# Mutating a minibinder against an Enterobacterales helix-turn-helix protein

The target is a helix-turn-helix domain-containing protein from Enterobacterales: MYSLTPTEEVQRFLSLLDSGQTPSAAAKQAGLNPHEAILVRKLARLPIQSHQQNIPEKVIALRSQKLTHKQIAQQLGISQSYVNLILCKHRKHSPGN

The starting minibinder is: SPEAEELLRDNEMEMQMMGDWSDEEQVELMKSMMDSLETAMANEEDEEILAEMEEMYNVLKGDVEEKEAEMN

Backbone model:
């Protein structure tokens, strides 16, 4: 048993992204589950996405403007879970007491 | 451990990027991350790494519970 033939499905996924499809639509059409699709995107784009400079700083700034976690996620194009993680870490390093 | 640090990095990247997926797919991804963290935490001895994994786990758990409540 093999769980995946990465070359064929990966090439199809990347081609669909290049044609302008969303990551979720491209993955569905290429036969990748979400976890595989996210990993392929990470590898194809290398740490530039995690190097979107200032994401933690932008989250903190937007929160100080009283945007909700969901609004921050929408504005920055990241998941709410990542916003939640950033803010959780910030509270730990910034003793609010 | 190097394995735990790699897991934290991989999970963080996935959390950053998964916003494009449906709620059901995001829950599936978060539960997978939680399962991996549970296994890694059971084997990790470094207190700082354990605390980081536990923090991530708790964030994921709360988000899963919230999303599942909305889906019902």
């Amino acid at each position: 048993m093999y769980s995946l033939t990465p070359t064929e499905e990966v090439q199809r996924f990347l081609s669909l992204l290049d044609s302008g499809q969303t990551p979720s639509a491209a993955a569905k059409q290429a036969g990748l589950n979400p976890h595989e699709a996210i990993l392929v995107r990470k590898l194809a784009r290398l740490p530039i996405q995690s190097h979107q400079q200032n994401i933690p700083e932008k989250v903190i700034a937007l929160r100080s403007q009283k945007l909700t976690h969901k609004q921050i996620a929408q504005q920055l194009g990241i998941s709410q879970s990542y916003v939640n993680l950033i803010l959780c870490k910030h509270r730990k390093h910034s003793p609010g007491n | 451990s190097p394995e735990a640090e790699e897991l934290l990095r991989d999970n963080e990247m996935e959390m950053q990027m998964m916003g494009d997926w449906s709620d059901e797919e995001q829950v599936e991804l978060m539960k997978s991350m939680m399962d991996s963290l549970e296994t890694a935490m059971a084997n990790e001895e470094d207190e700082e790494i354990l605390a980081e994994m536990e923090e991530m786990y708790n964030v994921l758990k709360g988000d899963v519970e919230e999303k599942e409540a909305e889906m019902n």

Every structure and binding outcome here is a prediction drawn from a modelled interface, not a measurement.

1. Q: Is M17Q/W21S/L29Q predicted to make a better binder? A: No, a worse one, so the starting design remains the reference, meaning the best design so far. Binder Met17 originally rests on target Ile38, Trp21 on target Ser24, Ala27 and Pro34, and Leu29 on target Pro34 and His35. The glutamines only graze the target and the serine finds no lasting partner, suggesting that this surface prefers nonpolar cover.

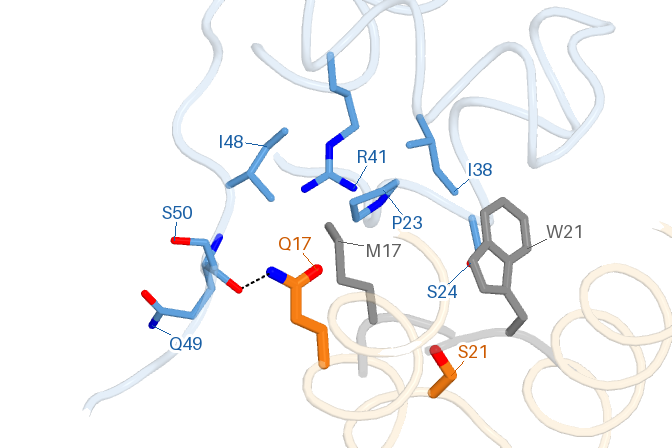
M17Q and W21S with target Ser24, Ile38 and Arg41; old side chains are gray, new ones orange and target residues blue. These views use one predicted model apiece and draw its polar contacts as dashes; the text follows the consensus of the predictions, so the two can differ.

2. Q: What does D10E/E14D do to the modelled interaction? A: Nothing notable; it holds, and the reference stays. Binder position 10 brushes target Lys42 either way. The shorter Asp14 still touches target Ile38 but exchanges a hydrogen bond to His35 for a salt bridge to Lys42, while binder Leu29 gains contact with Ile38. These changes may cancel out.

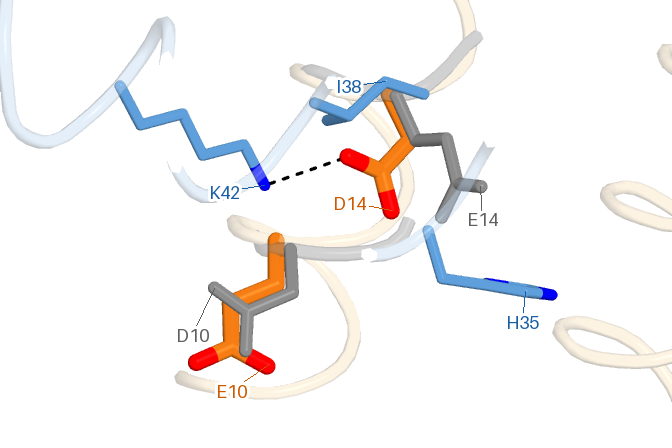
D10E and E14D with target His35, Ile38 and Lys42.

3. Q: Is M13E/W21Y/L29Y expected to enhance or reduce affinity? A: It is expected to enhance it, and becomes the reference. Binder Met13 has no steady partner, whereas Glu13 lies against target Ile38 and forms a salt bridge with Arg41. Binder Tyr21 keeps target Pro34, trades Ser24 and Ala27 for Lys28 and Asn33, and hydrogen-bonds to the Leu32 backbone. Binder Tyr29 also keeps target Pro34, trading His35 for Asn33, and binder Glu14 and Met17 now reach that proline too. Charge pairing and rings around the proline plausibly help, though no single mutation can be credited.

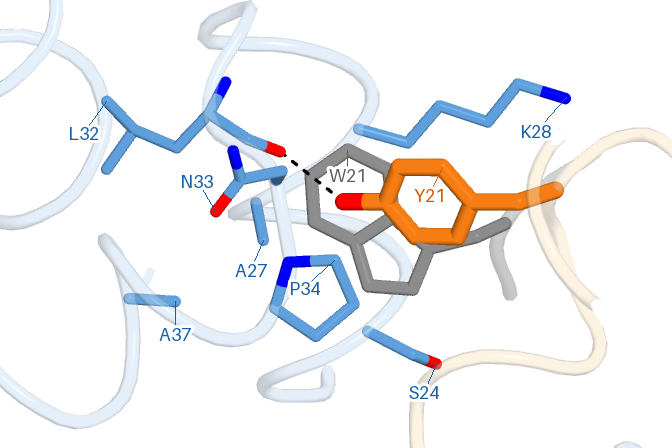
W21Y with target Lys28, Leu32, Asn33 and Pro34.

4. Q: Does E14A/Q16M make a better binder in the model? A: Yes, and both mutations are kept. Binder Ala14 retains target His35 but gives up Pro34. Binder Met16 adds target Ser50 to the glutamine's contacts with Ile78 and Tyr82, a hydrophobic pair that probably suits methionine better. The small alanine may also make room, since target His35 gains a hydrogen bond from binder Asn11 and contact with binder Met33.

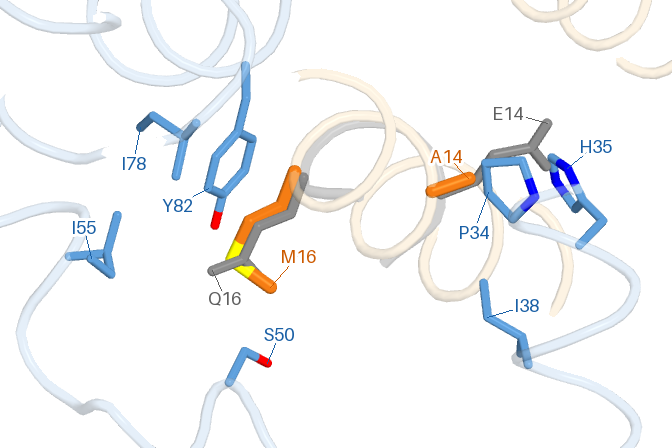
E14A and Q16M with target His35, Ser50, Ile78 and Tyr82.

5. Q: What does D20V do to the predicted interaction? A: It tightens it, giving a new reference. Binder Val20 loses the aspartate's hydrogen bond to target Ser24 but still touches that residue, keeps the backbone hydrogen bond to target Lys28 and now nestles against the lysine as well. Binder Met16 also reaches target Gln49. The added packing seems to outweigh the lost bond.

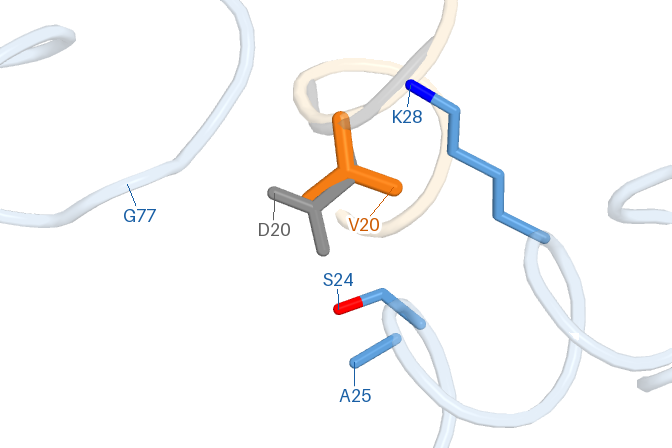
D20V with target Ser24 and Lys28.

6. Q: Is A51E expected to be affinity-enhancing or affinity-reducing? A: It is expected to be neither, and is not carried forward. Binder Glu51 forms a salt bridge with target Lys92 where alanine has no stable contact. Such a pair, if exposed to water, may gain little over leaving both charges solvated.

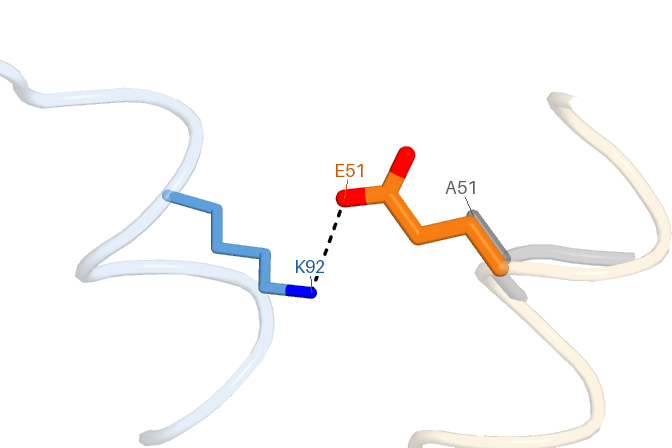
A51E with target Lys92.

7. Q: Is E12R/M18I predicted to make a better binder? A: No, a far worse one, and the reference stands. In the reference, binder Glu12 lies along target Tyr82 and Leu85 and pairs with Lys89, while binder Met18 touches target Ser79. The mutant cannot be placed reliably, so its contacts are unknown. Arginine could repel Lys89, but the branched isoleucine may also contribute.

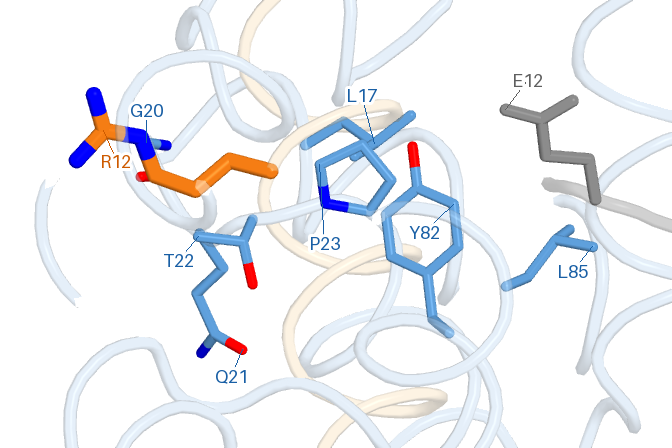
E12R, overlaid on the reference pose, with target Tyr82 and Leu85.

8. Q: What does E12V/E13I/Y21V do to the computed interaction? A: It loosens it greatly, and the mutant is dropped. No trustworthy bound arrangement emerges. These nonpolar replacements cannot reproduce the salt bridges from binder Glu12 and Glu13 to target Lys89 and Arg41, or the hydrogen bonds from binder Tyr21 to the target backbone at Lys28 and Leu32. Any of those losses could matter.

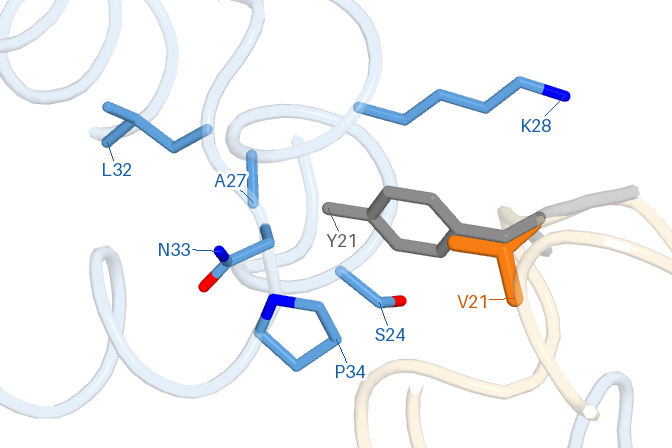
Y21V, overlaid on the reference pose, with target Lys28, Leu32 and Pro34.

9. Q: Is E55D/V59F expected to enhance or reduce affinity? A: It is expected to reduce it sharply, so neither mutation is kept. In the reference, binder Glu55 touches target Cys88 and pairs with Lys92, and binder Val59 sits against target Asn84 and Leu85. The mutant's placement is uncertain. Phenylalanine may be too bulky here, or aspartate too short to reach the lysine.

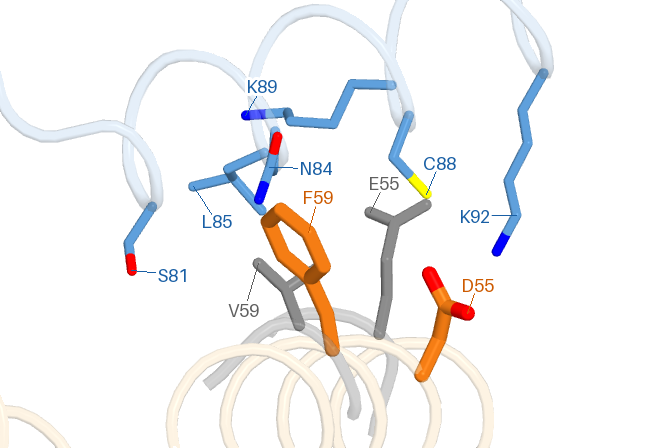
E55D and V59F, overlaid on the reference pose, with target Asn84, Leu85, Cys88 and Lys92.

10. Q: Does E13Y make a better binder in the model? A: No, a worse one, and binder Glu13 stays. Tyrosine preserves contact with target Ile38 and Ile48, but offers Arg41 a hydrogen bond in place of a salt bridge. Binder Met16 also loses target Gln49. This single mutation suggests that negative charge is worth more here than a large ring.

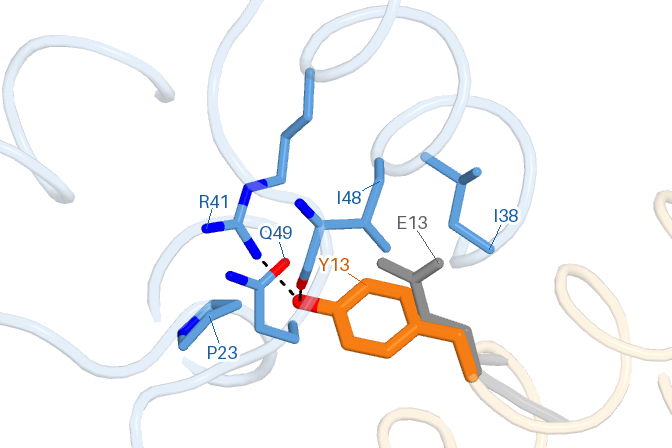
E13Y with target Ile38, Arg41 and Ile48.

11. Q: What does E12I/E13Y/M33I do to the predicted interaction? A: It loosens it greatly, leaving the reference unchanged. The binder loses the glutamates that pair with target Lys89 and Arg41 and the methionine that touches target His35, and no dependable structure shows what replaces those contacts. E13Y alone costs less, so the other mutations probably add to the damage.

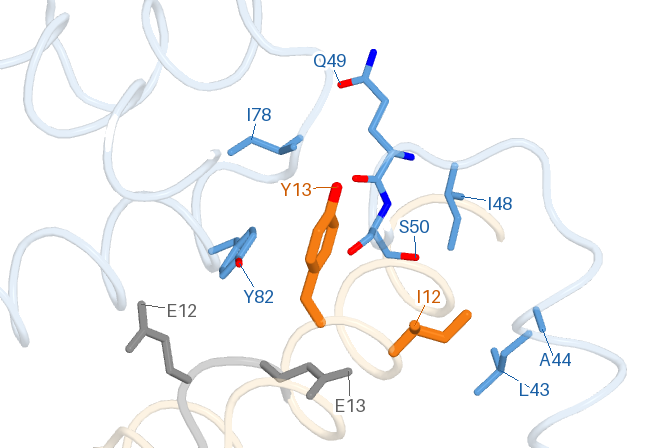
E12I and E13Y with target Ile48, Gln49, Ile78 and Tyr82.

12. Q: Is E13F/A14E/M33I expected to raise or lower affinity? A: It is expected to lower it substantially, and is set aside. The binder shifts on the target. Its Phe13 touches target Pro23, Ile38 and Arg41 without the salt bridge, its Glu14 meets target Pro34 and Ile38 instead of His35, and its Ile33 loses His35 too. Binder Asn11, Met16 and Met17 part from target His35, Gln49 and Ile38, respectively. Both the missing charge pair and the uncovered histidine are plausible causes.

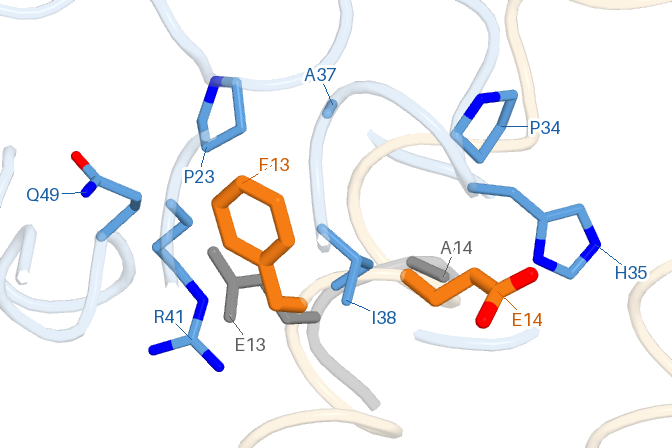
E13F and A14E with target Pro23, Pro34, His35, Ile38 and Arg41.

13. Q: Is Y21F predicted to make a better binder? A: No, a worse one, so binder Tyr21 is retained. Phenylalanine still lies against target Lys28 and Pro34 and trades Asn33 for Ala27, but the hydrogen bonds to the Lys28 and Leu32 backbone disappear. Binder Glu13 also loses target Ile48. The side chains differ only by a hydroxyl, which appears to anchor the ring.

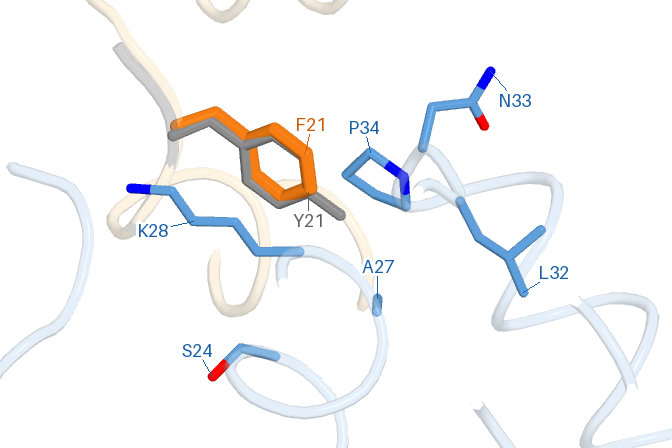
Y21F with target Ala27, Lys28, Leu32 and Pro34.

14. Q: What does P2S/V59I do to the modelled interaction? A: It tightens it, and this mutant becomes the reference. Binder Ile59 keeps target Asn84 and Leu85 and adds Cys88, although binder Met56 loses Leu85. Slightly more bulk may fill the site better. Binder position 2 has no steady target contact before or after, but an indirect effect through the first helix cannot be excluded.

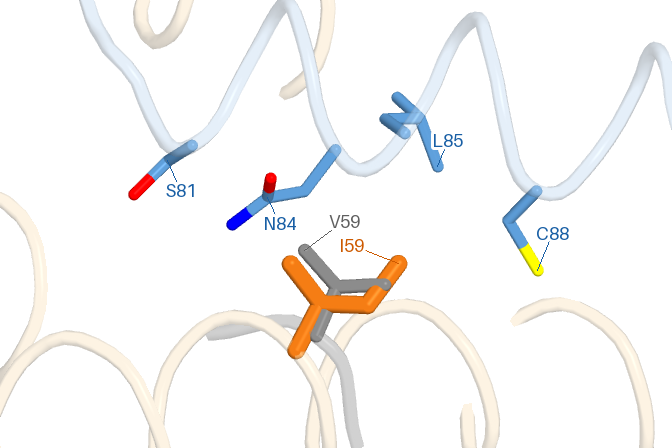
V59I with target Asn84, Leu85 and Cys88.

15. Q: Is V20D/Y29H/I59V expected to be affinity-enhancing or affinity-reducing? A: It is expected to be strongly reducing, and is not adopted. Binder Asp20 regains its hydrogen bond to target Ser24 but loses packing against Lys28, and binder His29 keeps target Pro34 without Asn33. Binder Glu13 and Met16 also lose some packing, which new contacts to target Pro34 and Lys89 apparently cannot offset. Undoing D20V probably contributes. Binder Val59 touches target Cys88 here just as isoleucine does, so that contact alone cannot explain a preference between them.

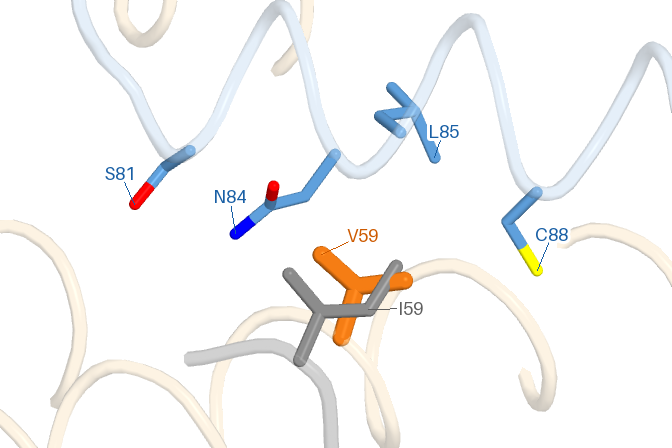
I59V with target Asn84, Leu85 and Cys88.

16. Q: Does M15L make a better binder in the model? A: No, a much worse one, and the reference stands. Binder Met15 fits against target Ser81, Tyr82 and Leu85, with a backbone hydrogen bond to Ser79. The leucine mutant yields no convincing complex. Both side chains are hydrophobic, so the site may need methionine's slender, flexible shape.

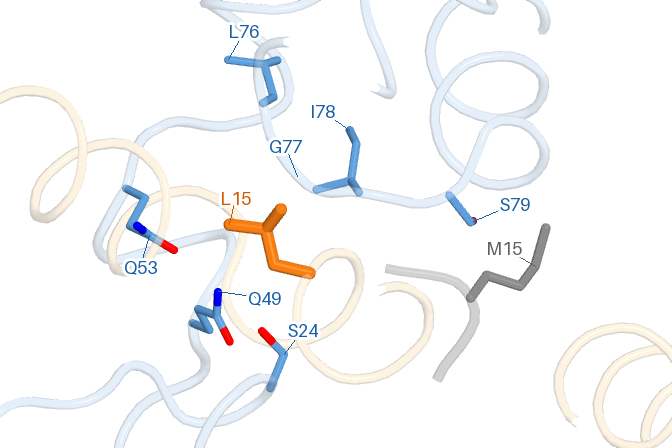
M15L, overlaid on the reference pose, with target Gly77, Ile78 and Ser79.

17. Q: What does D63E do to the predicted interaction? A: It loosens it greatly, so binder Asp63 stays. The aspartate hydrogen-bonds to target Ser81 and Asn84, whereas glutamate finds no lasting contact and the binder changes position. With charge unchanged, the likely explanation is that the extra methylene spoils the geometry of those bonds.

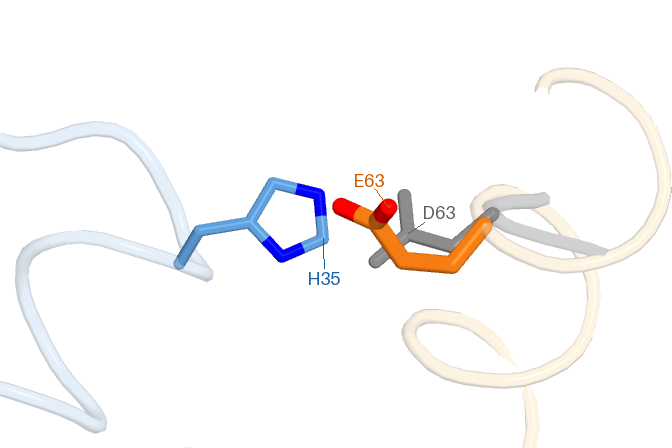
D63E with target His35, the reference binder overlaid on the mutant's pose.

18. Q: Is E6N/E52M/E66D expected to enhance or reduce affinity? A: It is expected to reduce it sharply, and is discarded. In the reference, binder Glu6 forms a salt bridge with target Lys42, binder Glu52 has no steady partner, and binder Glu66 only skims target Gln80. The mutant has no reliable placement. Losing the bridge and some negative charge may matter, but these sparse contacts do not explain so large an effect.

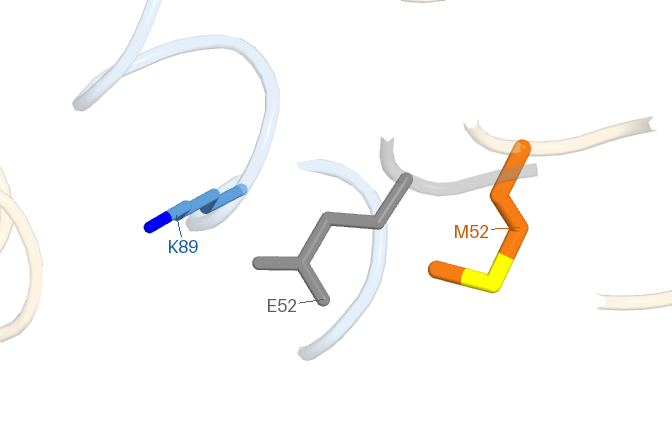
E52M, overlaid on the reference pose, with target Lys89.

19. Q: Is E13A/M16I predicted to make a better binder? A: No, a far worse one, and the reference is kept. Binder Glu13 engages target Ile38, Arg41 and Ile48, while binder Met16 spans target Gln49, Ser50, Ile55, Ile78 and Tyr82. Neither replacement holds a contact, and the binder moves, separating its Glu12 from target Leu85 and its Ile59 from target Cys88. Alanine lacks the charge, and both new side chains probably lack the reach.

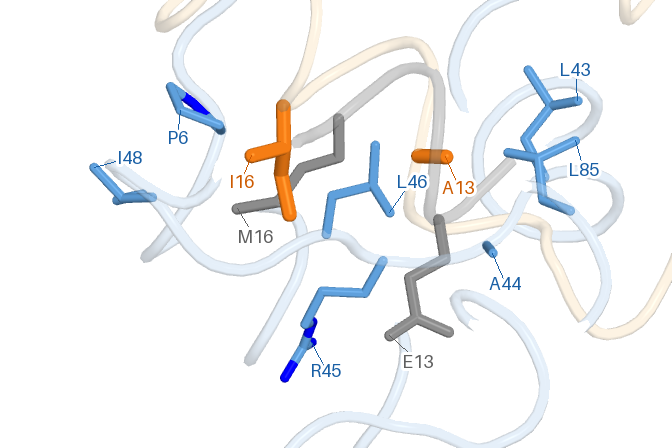
E13A and M16I with target Leu43, Arg45 and Ile48, the reference binder overlaid on the mutant's pose.

The best design overall is mutant 14, which carries P2S/M13E/E14A/Q16M/D20V/W21Y/L29Y/V59I. It has a confidently modelled interface and is predicted to bind far better than the start.

Its sequence is: SSEAEELLRDNEEAMMMMGVYSDEEQVEYMKSMMDSLETAMANEEDEEILAEMEEMYNILKGDVEEKEAEMN

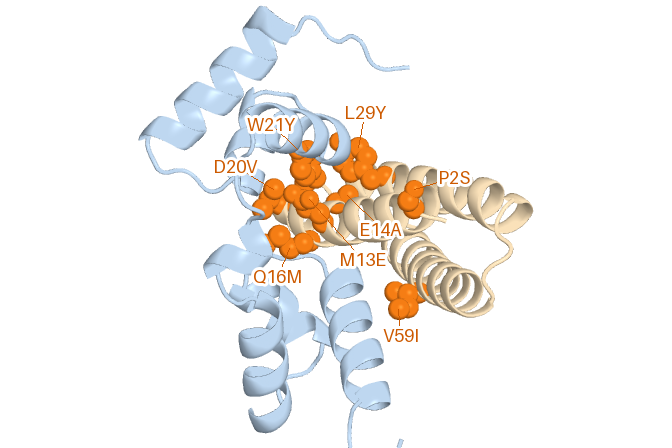
The final complex, with the target pale blue, the binder pale orange and side chains that differ from the start as orange spheres.

The predictions favor a binder whose first helix combines acidic and flexible hydrophobic side chains. Binder Glu13 pairs with target Arg41, and binder Glu12, changed only alongside other residues, pairs with target Lys89. Methionines at binder positions 15 and 16 cover the target surface around Ile78, Tyr82 and Leu85, and binder Met17 covers target Pro23 and Ile38. A small Ala14 sits with the binder's Asn11 and Met33 around target His35.

Along the target stretch from Ser24 to Pro34, the predictions favor valine at binder position 20 and tyrosine, hydroxyl included, at 21, accompanied by Tyr29. On the binder's third helix they favor a medium-sized aliphatic residue at 59 and the short Asp63, which reaches target Ser81 and Asn84.

They argue against removing the acids at binder positions 12 and 13, branching the side chains at 15 and 16, or lengthening Asp63. Combined mutants also caution against a ring at 59 and small or polar replacements for the packing residues at 17, 21 and 29. Even a conservative substitution can be costly in these models, and an extra salt bridge need not improve predicted binding.